Client: The target is the putative NrdI-like protein from the Terrabacteria group.

Target sequence: MKIVYASRQGKTKELVQALGFDQTLQIESGQEVVNEPFVLFTYSDKVGETPDLVSQFLERNHQNLQAVVATGSLERHRETFCFGGQKVALKYGVPLLATINGRGSKTDEAKILEALAQLG

Starting nanobody: EVQLVESGGGVVQPGGSLRLSCAASGFTSPPKMMYWYRQAAGIERELIASIFKGFINVYVDSVKGRFTISRDNSENTMYLQMNSLRAEDTGLYYCTAKVRKISAGSVTRQYYWGQGTLVTVSS

Predicted structure:
């Protein structure tokens, strides 16, 4: 399964790296094209918003989106925790596999891998 | 024949509660992905909640904390518990199921819609 991710301060990137996927793509411009099924890992921007780069990327790639892992900050945005990724899952009608605080824990990693195995 | 039939709509005062039901029948197996939409007069239908077996339920911001989507153990009935209702929640509420279809070696997604149940929140 291809993993596509957005990361602002490196915490989502650290999570994706820790999970050890063979095929990953970081969204950097929003102009990237993915012609195969993928799972999105995304943070929330501002007050619970989907990052603009992610929205732009999905305008051309959403047909291959299979699921979302949402990251956020309980310390900074408790009331809007992971809303950016939740909005993506809702907009495109795909599963939300997990909501992760910061970089996440080993327990979070196990939950993500289990959810990916159940996908499909 | 596939059918989605909503029920439980009605007239309620602001601050009140309603529980909507959606009965699914005719599917080979219960759909894994189901949704609630609502439509106010003169506005496009809005996806407000989704449920996907084994994963996290998702809600639009305007209903978070007030509405709860769920399914029964058979997965043939989906519910929407609506609490703290507001005038802006008035509208026609639709049940939707998304099913993957394989045709001629291609995979497509088929959406099925109910006819809707009316919710009116007024003084």
């Amino acid at each position: 399964m291809k993993i596509v991710y957005a990361s602002r301060q490196g915490k989502t990137k650290e999570l994706v790296q820790a999970l050890g996927f063979d095929q990953t793509l970081q969204i950097e411009s929003g102009q990237e094209v993915v012609n195969e099924p993928f799972v999105l890992f995304t943070y929330s921007d501002k007050v619970g918003e989907t990052p603009d780069l992610v929205s732009q990327f999905l305008e051309r790639n959403h047909q291959n989106l299979q699921a979302v892992v949402a990251t956020g900050s309980l310390e900074r945005h408790r009331e809007t925790f992971c809303f950016g990724g939740q909005k993506v899952a809702l907009k495109y009608g795909v599963p939300l596999l997990a909501t992760i605080n910061g970089r996440g824990s080993k327990t979070d990693e196990a939950k993500i891998l289990e959810a990916l195995a159940q996908l499909g | 024949e596939v059918q989605l039939v909503e029920s439980g709509g009605g007239v309620v005062q602001p601050g009140g509660s309603l529980r909507l039901s959606c009965a699914a029948s005719g599917f080979t197996s219960p759909p894994k992905m189901m949704y609630w939409y609502r439509q106010a007069a003169g506005i496009e239908r809005e996806l407000i909640a989704s449920i996907f077996k084994g994963f996290i339920n998702v809600y639009v911001d305007s209903v978070k904390g007030r509405f709860t989507i769920s399914r029964d153990n058979s997965e043939n009935t989906m519910y929407l518990q609506m609490n703290s209702l507001r005038a802006e929640d008035t509208g026609l509420y639709y049940c939707t199921a998304k099913v993957r279809k394989i045709s001629a070696g291609s995979v497509t997604r088929q959406y099925y819609w109910g006819q809707g149940t009316l919710v009116t929140v007024s003084s």

Consultant: All structures and binding outcomes here are computational predictions, and none has been measured.

Client: Numbering each chain sequentially, what does the binder mutation V58L do?

Consultant: Predicted binding is essentially unchanged, so the starting design remains the baseline. The binder's Val58, in CDR2, rests against target Gln86, Leu90 and Leu96. Leucine also reaches target Ala89, but binder Ile56 loses its backbone hydrogen bond and packing with target Leu96, and binder Phe55 leaves target Leu119. The gain and losses may cancel.

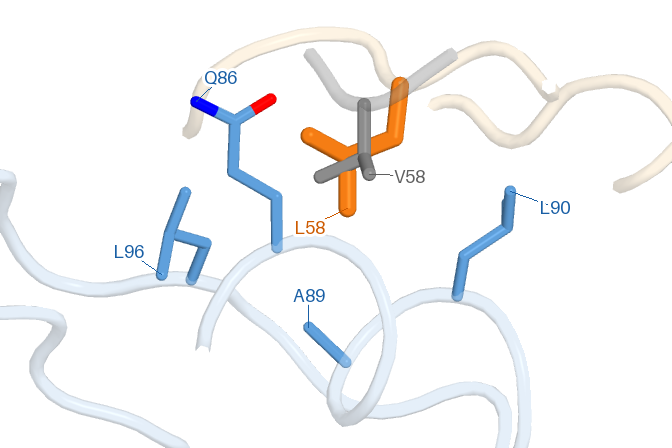
V58L beside target Gln86, Ala89, Leu90 and Leu96, with the old side chain gray, the new one orange and target residues blue. Only one of the repeated predictions is pictured each time, with dashes for its possible hydrogen bonds; the description keeps to bonds found in a majority of the models.

Client: What about F55A+G105T?

Consultant: This candidate ranks better and becomes the baseline. In CDR2, Phe55 spreads across target Pro95, Leu97, Ala115, Gln118 and Leu119, while alanine keeps only Leu97. However, binder Met33 now meets target Val94 and Pro95, and binder Ile56 reaches target Thr99. In CDR3, Thr105 grazes target Asn35 and Pro37, where glycine had no lasting contact. Removing the ring may let its neighbors settle closer, though either mutation could be responsible.

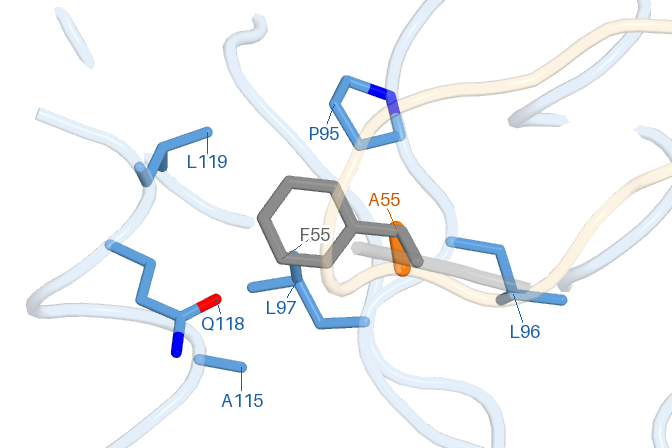
F55A with target Pro95, Leu97, Ala115, Gln118 and Leu119.

Client: How does F52H+G54R+A104V fare?

Consultant: Predicted affinity decreases sharply. In the baseline, CDR2's Phe52 lies against target Pro95 and Leu119, nearby Gly54 brushes target Gln118, and CDR3's Ala104 skims target Glu36 and Pro37. The candidate cannot be placed reliably, so its contacts are unknown. Polar histidine may suit the hydrophobic patch poorly, or arginine may crowd it.

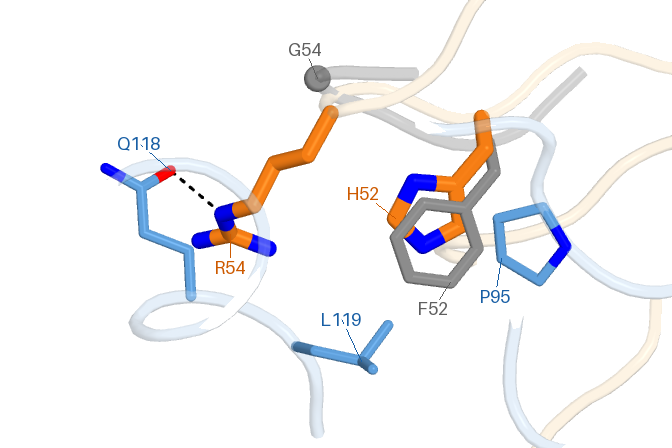
F52H and G54R near target Pro95, Gln118 and Leu119.

Client: And G54A+I56L+I102V?

Consultant: It ranks worse. Binder Ala54 sits more firmly on target Gln118, and Leu56 keeps isoleucine's contacts with target Leu96, Ala98 and Thr99. In CDR3, shortening Ile102 gives up packing against target Pro37 and Gln66, although binder Arg100 gains a hydrogen bond to that glutamine. The lost packing or leucine's different branching could be the cost.

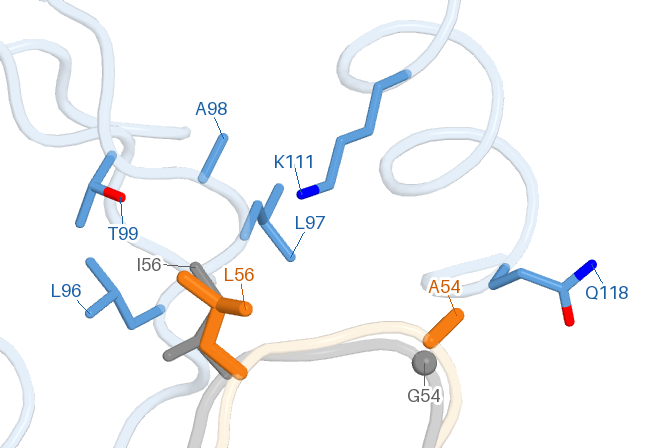
I56L and G54A with target Leu96, Ala98, Thr99 and Gln118.

Client: What happens with I56W?

Consultant: It is predicted to weaken binding greatly. Binder Ile56 pairs its backbone with target Leu96 and lays its side chain over Ala98 and Thr99 on a target strand. With tryptophan, no dependable bound arrangement emerges. Backbone pairing holds the chains close, probably leaving too little room for so large a ring.

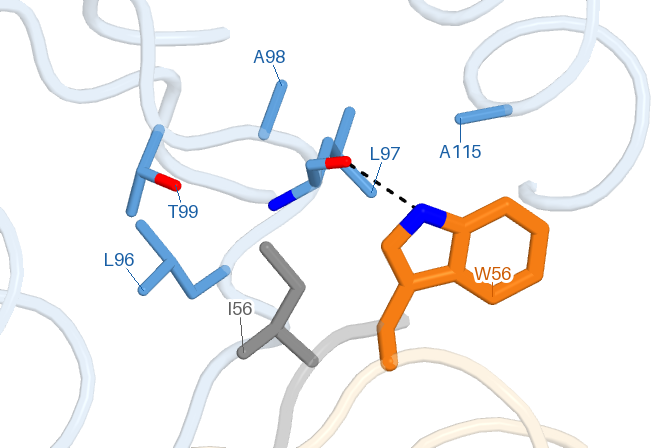
I56W beside target Leu96, Leu97, Ala98 and Thr99.

Client: What is the effect of K98R?

Consultant: The predicted effect is positive, and the mutation joins the baseline. The binder's Lys98, in CDR3, hydrogen-bonds to the backbone of target Gly93. Arginine keeps the charge but only skims target Gly93, Val94 and Pro95, while binder Phe52 gains contact with target Gln118. These small changes do not clearly explain the improvement.

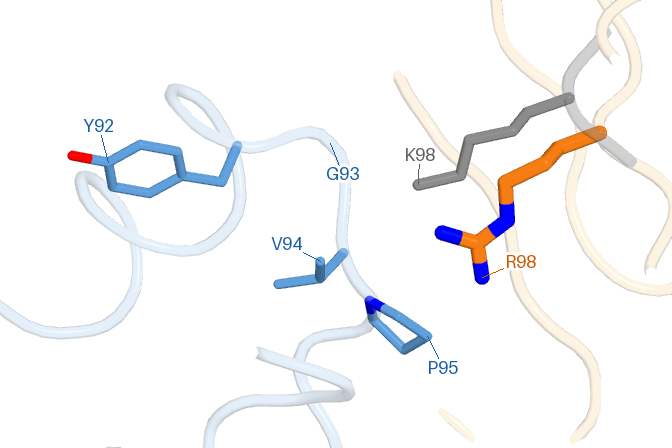
K98R next to target Tyr92, Gly93, Val94 and Pro95.

Client: Where does M33F+F52W+V58A land?

Consultant: It ranks far worse, with no trustworthy placement on the target. Three hydrophobic contacts change together: CDR1's Met33 on target Val94 and Pro95, binder Phe52 on target Pro95, Gln118 and Leu119, and binder Val58 on target Leu90 and Leu96. Enlarging two and shrinking the third plausibly spoils the fit.

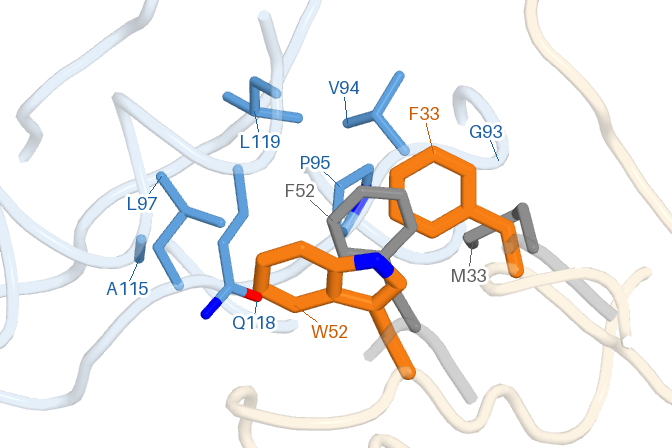
F52W and M33F around target Val94, Pro95, Gln118 and Leu119.

Client: And F52H+K53G+V58A?

Consultant: This is predicted to diminish binding severely, and the bound position becomes uncertain. Binder Lys53 only brushes target Gln118, though glycine there could loosen CDR2. The other mutations remove hydrophobic surface facing target Pro95 and Leu90. Their separate costs cannot be read from this candidate.

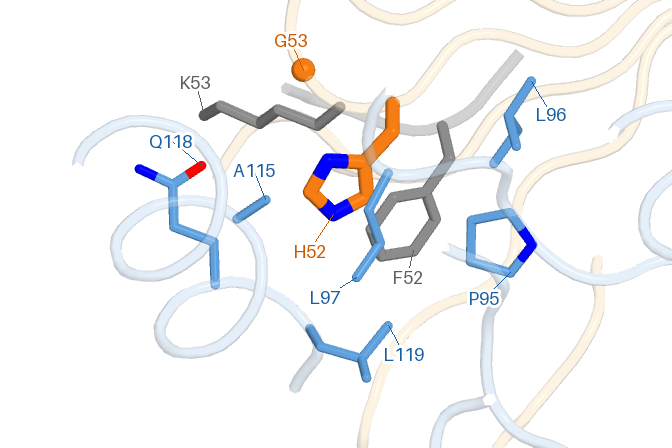
F52H and K53G near target Pro95, Gln118 and Leu119.

Client: What does M33F+I102A give?

Consultant: Predicted affinity decreases. Binder Phe33 retains methionine's contacts with target Val94 and Pro95 and adds Gly93. Binder position 102 has no persistent contact in this baseline or as alanine. A rigid ring may fit this target loop less comfortably than flexible methionine, but the pair does not isolate that.

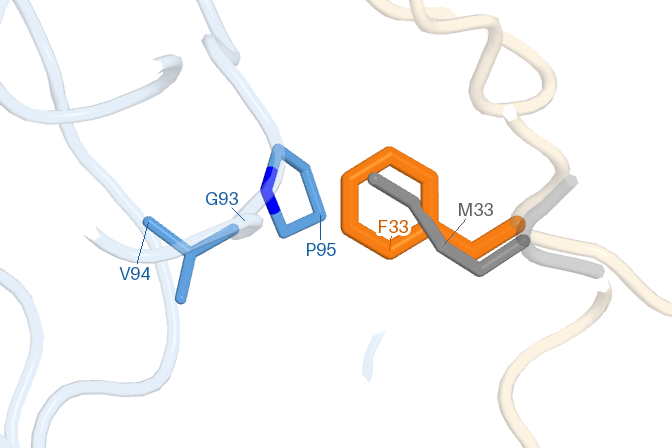
M33F against target Gly93, Val94 and Pro95.

Client: How about M33I+F52V+I56V?

Consultant: The predicted effect is strongly negative. The original binder residues together cover much of the target stretch from Val94 to Thr99, and their replacements yield no reliable complex. All remain hydrophobic but have shorter reach, suggesting that shape matters as well as greasiness.

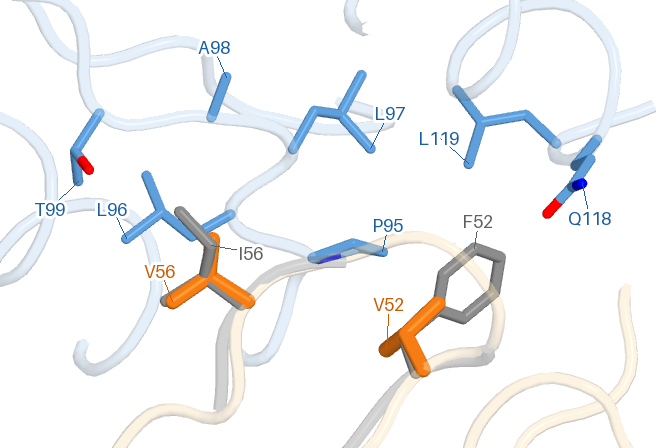
I56V and F52V with target Pro95, Leu96, Ala98, Thr99 and Leu119.

Client: What comes of V58W+R98Y?

Consultant: That candidate ranks much worse. Binder Tyr98 lies more closely on target Gly93, Val94 and Pro95 than arginine does, but Trp58 abandons target Leu90 and Leu96 and merely grazes Ala98. The binder shifts, breaking hydrogen bonds from its Lys32 and Tyr35 to the backbones of target Gln118 and Gly93, respectively. Tryptophan may be too bulky for valine's site.

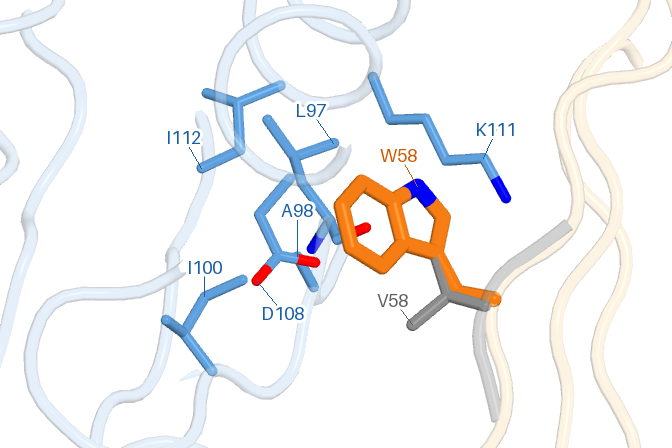
V58W near target Leu97, Ala98 and Lys111, with the old binder overlaid on the new pose.

Client: And M33F+V58A?

Consultant: It is predicted to weaken binding substantially. The baseline's contacts from these positions to target Val94, Pro95, Leu90 and Leu96 give way to an uncertain placement. Binder Phe52 is intact here, so this pair is damaging even without a mutation there.

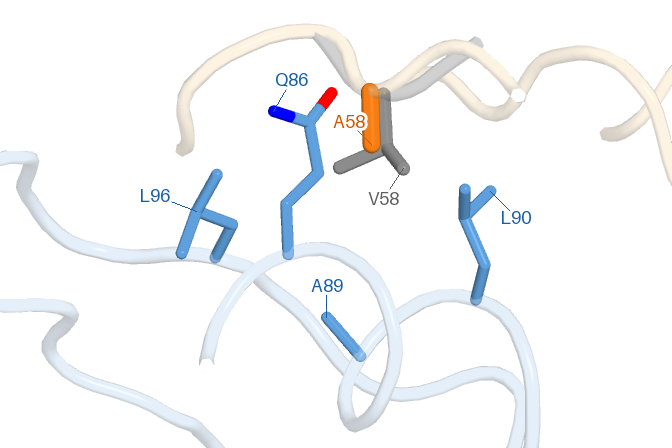
V58A among target Gln86, Ala89, Leu90 and Leu96.

Client: What about G54L+R98F+R109N?

Consultant: Predicted affinity decreases steeply. CDR3's Arg109 hydrogen-bonds to target Gln66 and the backbone of Leu65, whereas the shorter asparagine just brushes target Gln63. Binder Leu54 meets target Glu114 and Gln118, replacing glycine's faint contacts with Leu97 and Ala115, and binder Phe98 rests on target Gly93. The binder moves, separating its Ile56 from target Thr99 and its Val60 from target Leu90. Lost hydrogen bonds and added bulk could both contribute.

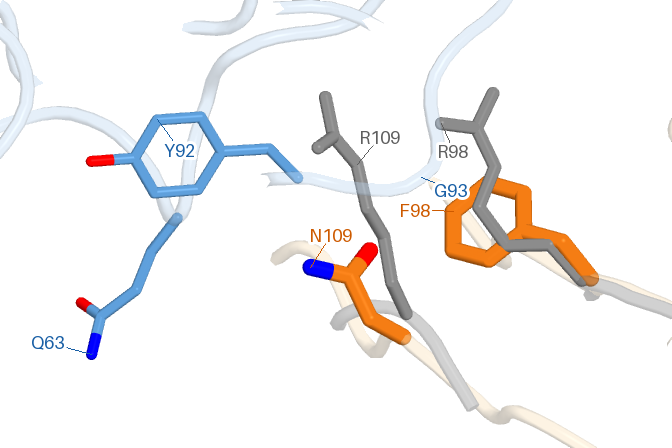
R109N and R98F with target Gln63, Tyr92 and Gly93, the old binder superimposed on the new pose.

Client: What does V58A do alone?

Consultant: It ranks far worse. Binder Ala58 touches target Gln86 and Leu90 but no longer reaches Leu96. Binder Val60 also loses target Leu90, and binder Phe52 loses target Gln118. New contacts from binder Tyr59 to target Gln86 and binder Lys64 to target Phe83 do not compensate. Valine's branches apparently fill space between the two target leucines.

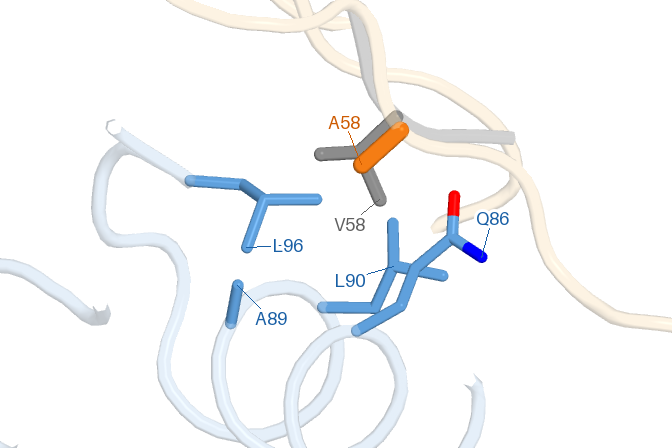
V58A facing target Gln86, Ala89, Leu90 and Leu96.

Client: And M33F alone?

Consultant: This mutation is predicted to diminish binding. The ring adds target Gly93 to methionine's Val94 and Pro95 contacts, but binder Ile56 loses target Thr99. Methionine may mold to the loop more easily; touching more residues need not mean fitting better.

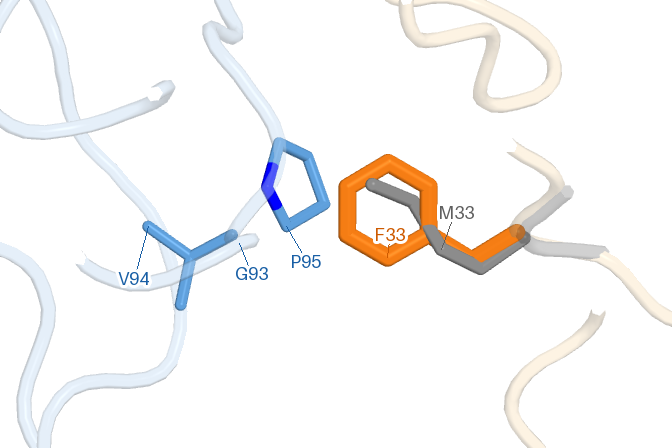
M33F beside target Gly93, Val94 and Pro95.

Client: How does F52L+R100N compare?

Consultant: Its predicted effect is heavily negative, and no convincing bound arrangement remains. The binder gives up the aromatic ring against target Pro95, Gln118 and Leu119, along with the CDR3 arginine that hydrogen-bonds to that leucine's backbone. Leucine may be a poor substitute for the flat ring, though the two effects are not separated.

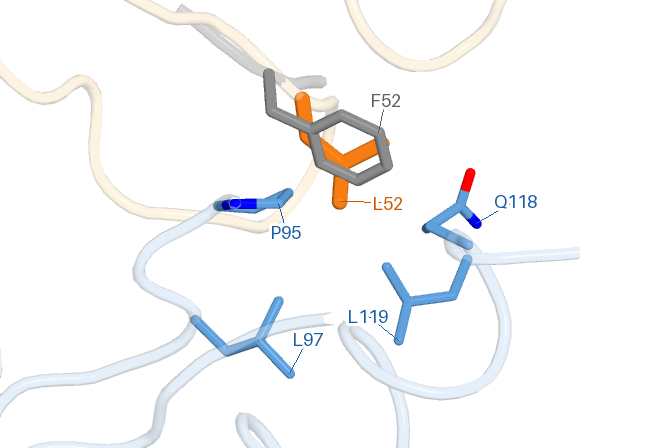
F52L with target Pro95, Leu97, Gln118 and Leu119.

Client: What about R100Q+K101R+V107L?

Consultant: This candidate is predicted to boost binding and becomes the baseline. All three mutations lie in CDR3. Gln100 loses the hydrogen bond to target Leu119, keeping a glancing contact, and position 101 has no stable partner either way. Leu107 reaches target Pro37 and Gln66, which valine does not, and binder Ile102 regains both. That packing plausibly outweighs the lost bond, although no single mutation can be credited.

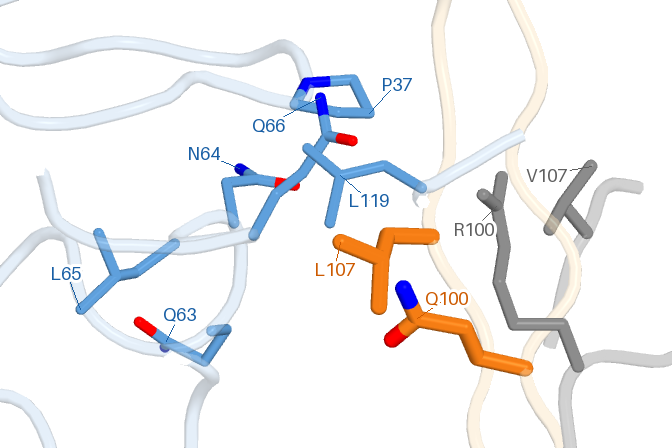
V107L and R100Q with target Pro37, Gln66 and Leu119, the old binder overlaid on the new pose.

Client: And V58A on this baseline?

Consultant: Predicted affinity again decreases sharply. Alanine keeps target Leu90 but loses Leu96, and binder Val60 comes off target Leu90. The altered CDR3 does not appear to make up for that gap.

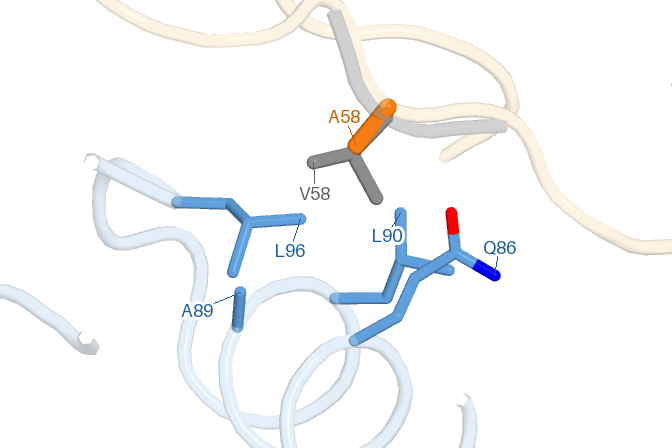
V58A next to target Gln86, Ala89, Leu90 and Leu96.

Client: Which design is best overall?

Consultant: The one carrying F55A+K98R+R100Q+K101R+G105T+V107L. It ranks far better than the start, and its interface is predicted with confidence.

Final sequence: EVQLVESGGGVVQPGGSLRLSCAASGFTSPPKMMYWYRQAAGIERELIASIFKGAINVYVDSVKGRFTISRDNSENTMYLQMNSLRAEDTGLYYCTARVQRISATSLTRQYYWGQGTLVTVSS

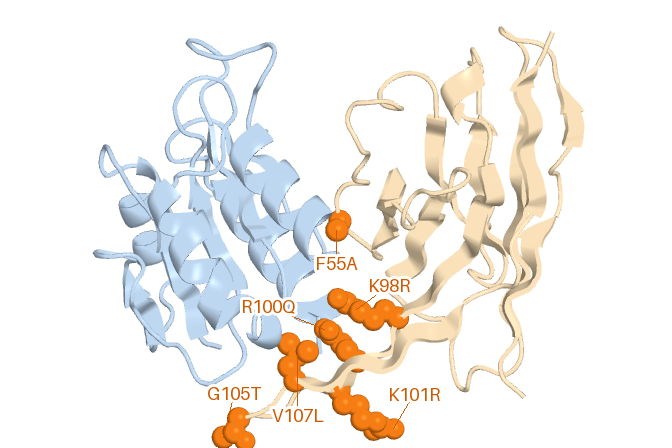
The whole final complex, with the target pale blue, the binder pale orange and side chains that differ from the start as orange spheres.

Client: So what does this target want from a binder?

Consultant: The predictions favor closely fitted hydrophobic side chains over target Leu90 and the stretch from Val94 to Thr99. On the binder, that means flexible methionine at 33, isoleucine at 56 with its backbone bonded to target Leu96, and valine at 58, where leucine is also tolerated. Framework Leu47 and Val60 help cover target Leu90. Phenylalanine appears preferred at binder position 52, and small alanine works at 55, though neither position is changed alone.

Around this core, the modelled binder hydrogen-bonds to the target's backbone: Lys32 to target Gln118, Tyr35 and, in the final design, Arg98 to target Gly93, and Arg109 to target Leu65. The aliphatic Ile102 and Leu107 of CDR3 cover target Pro37 and Gln66.

The predictions argue most directly against alanine at binder position 58, tryptophan at 56 and phenylalanine at 33. They also disfavor combinations that replace binder Phe52, or that add bulk and shift the binder away from its existing contacts.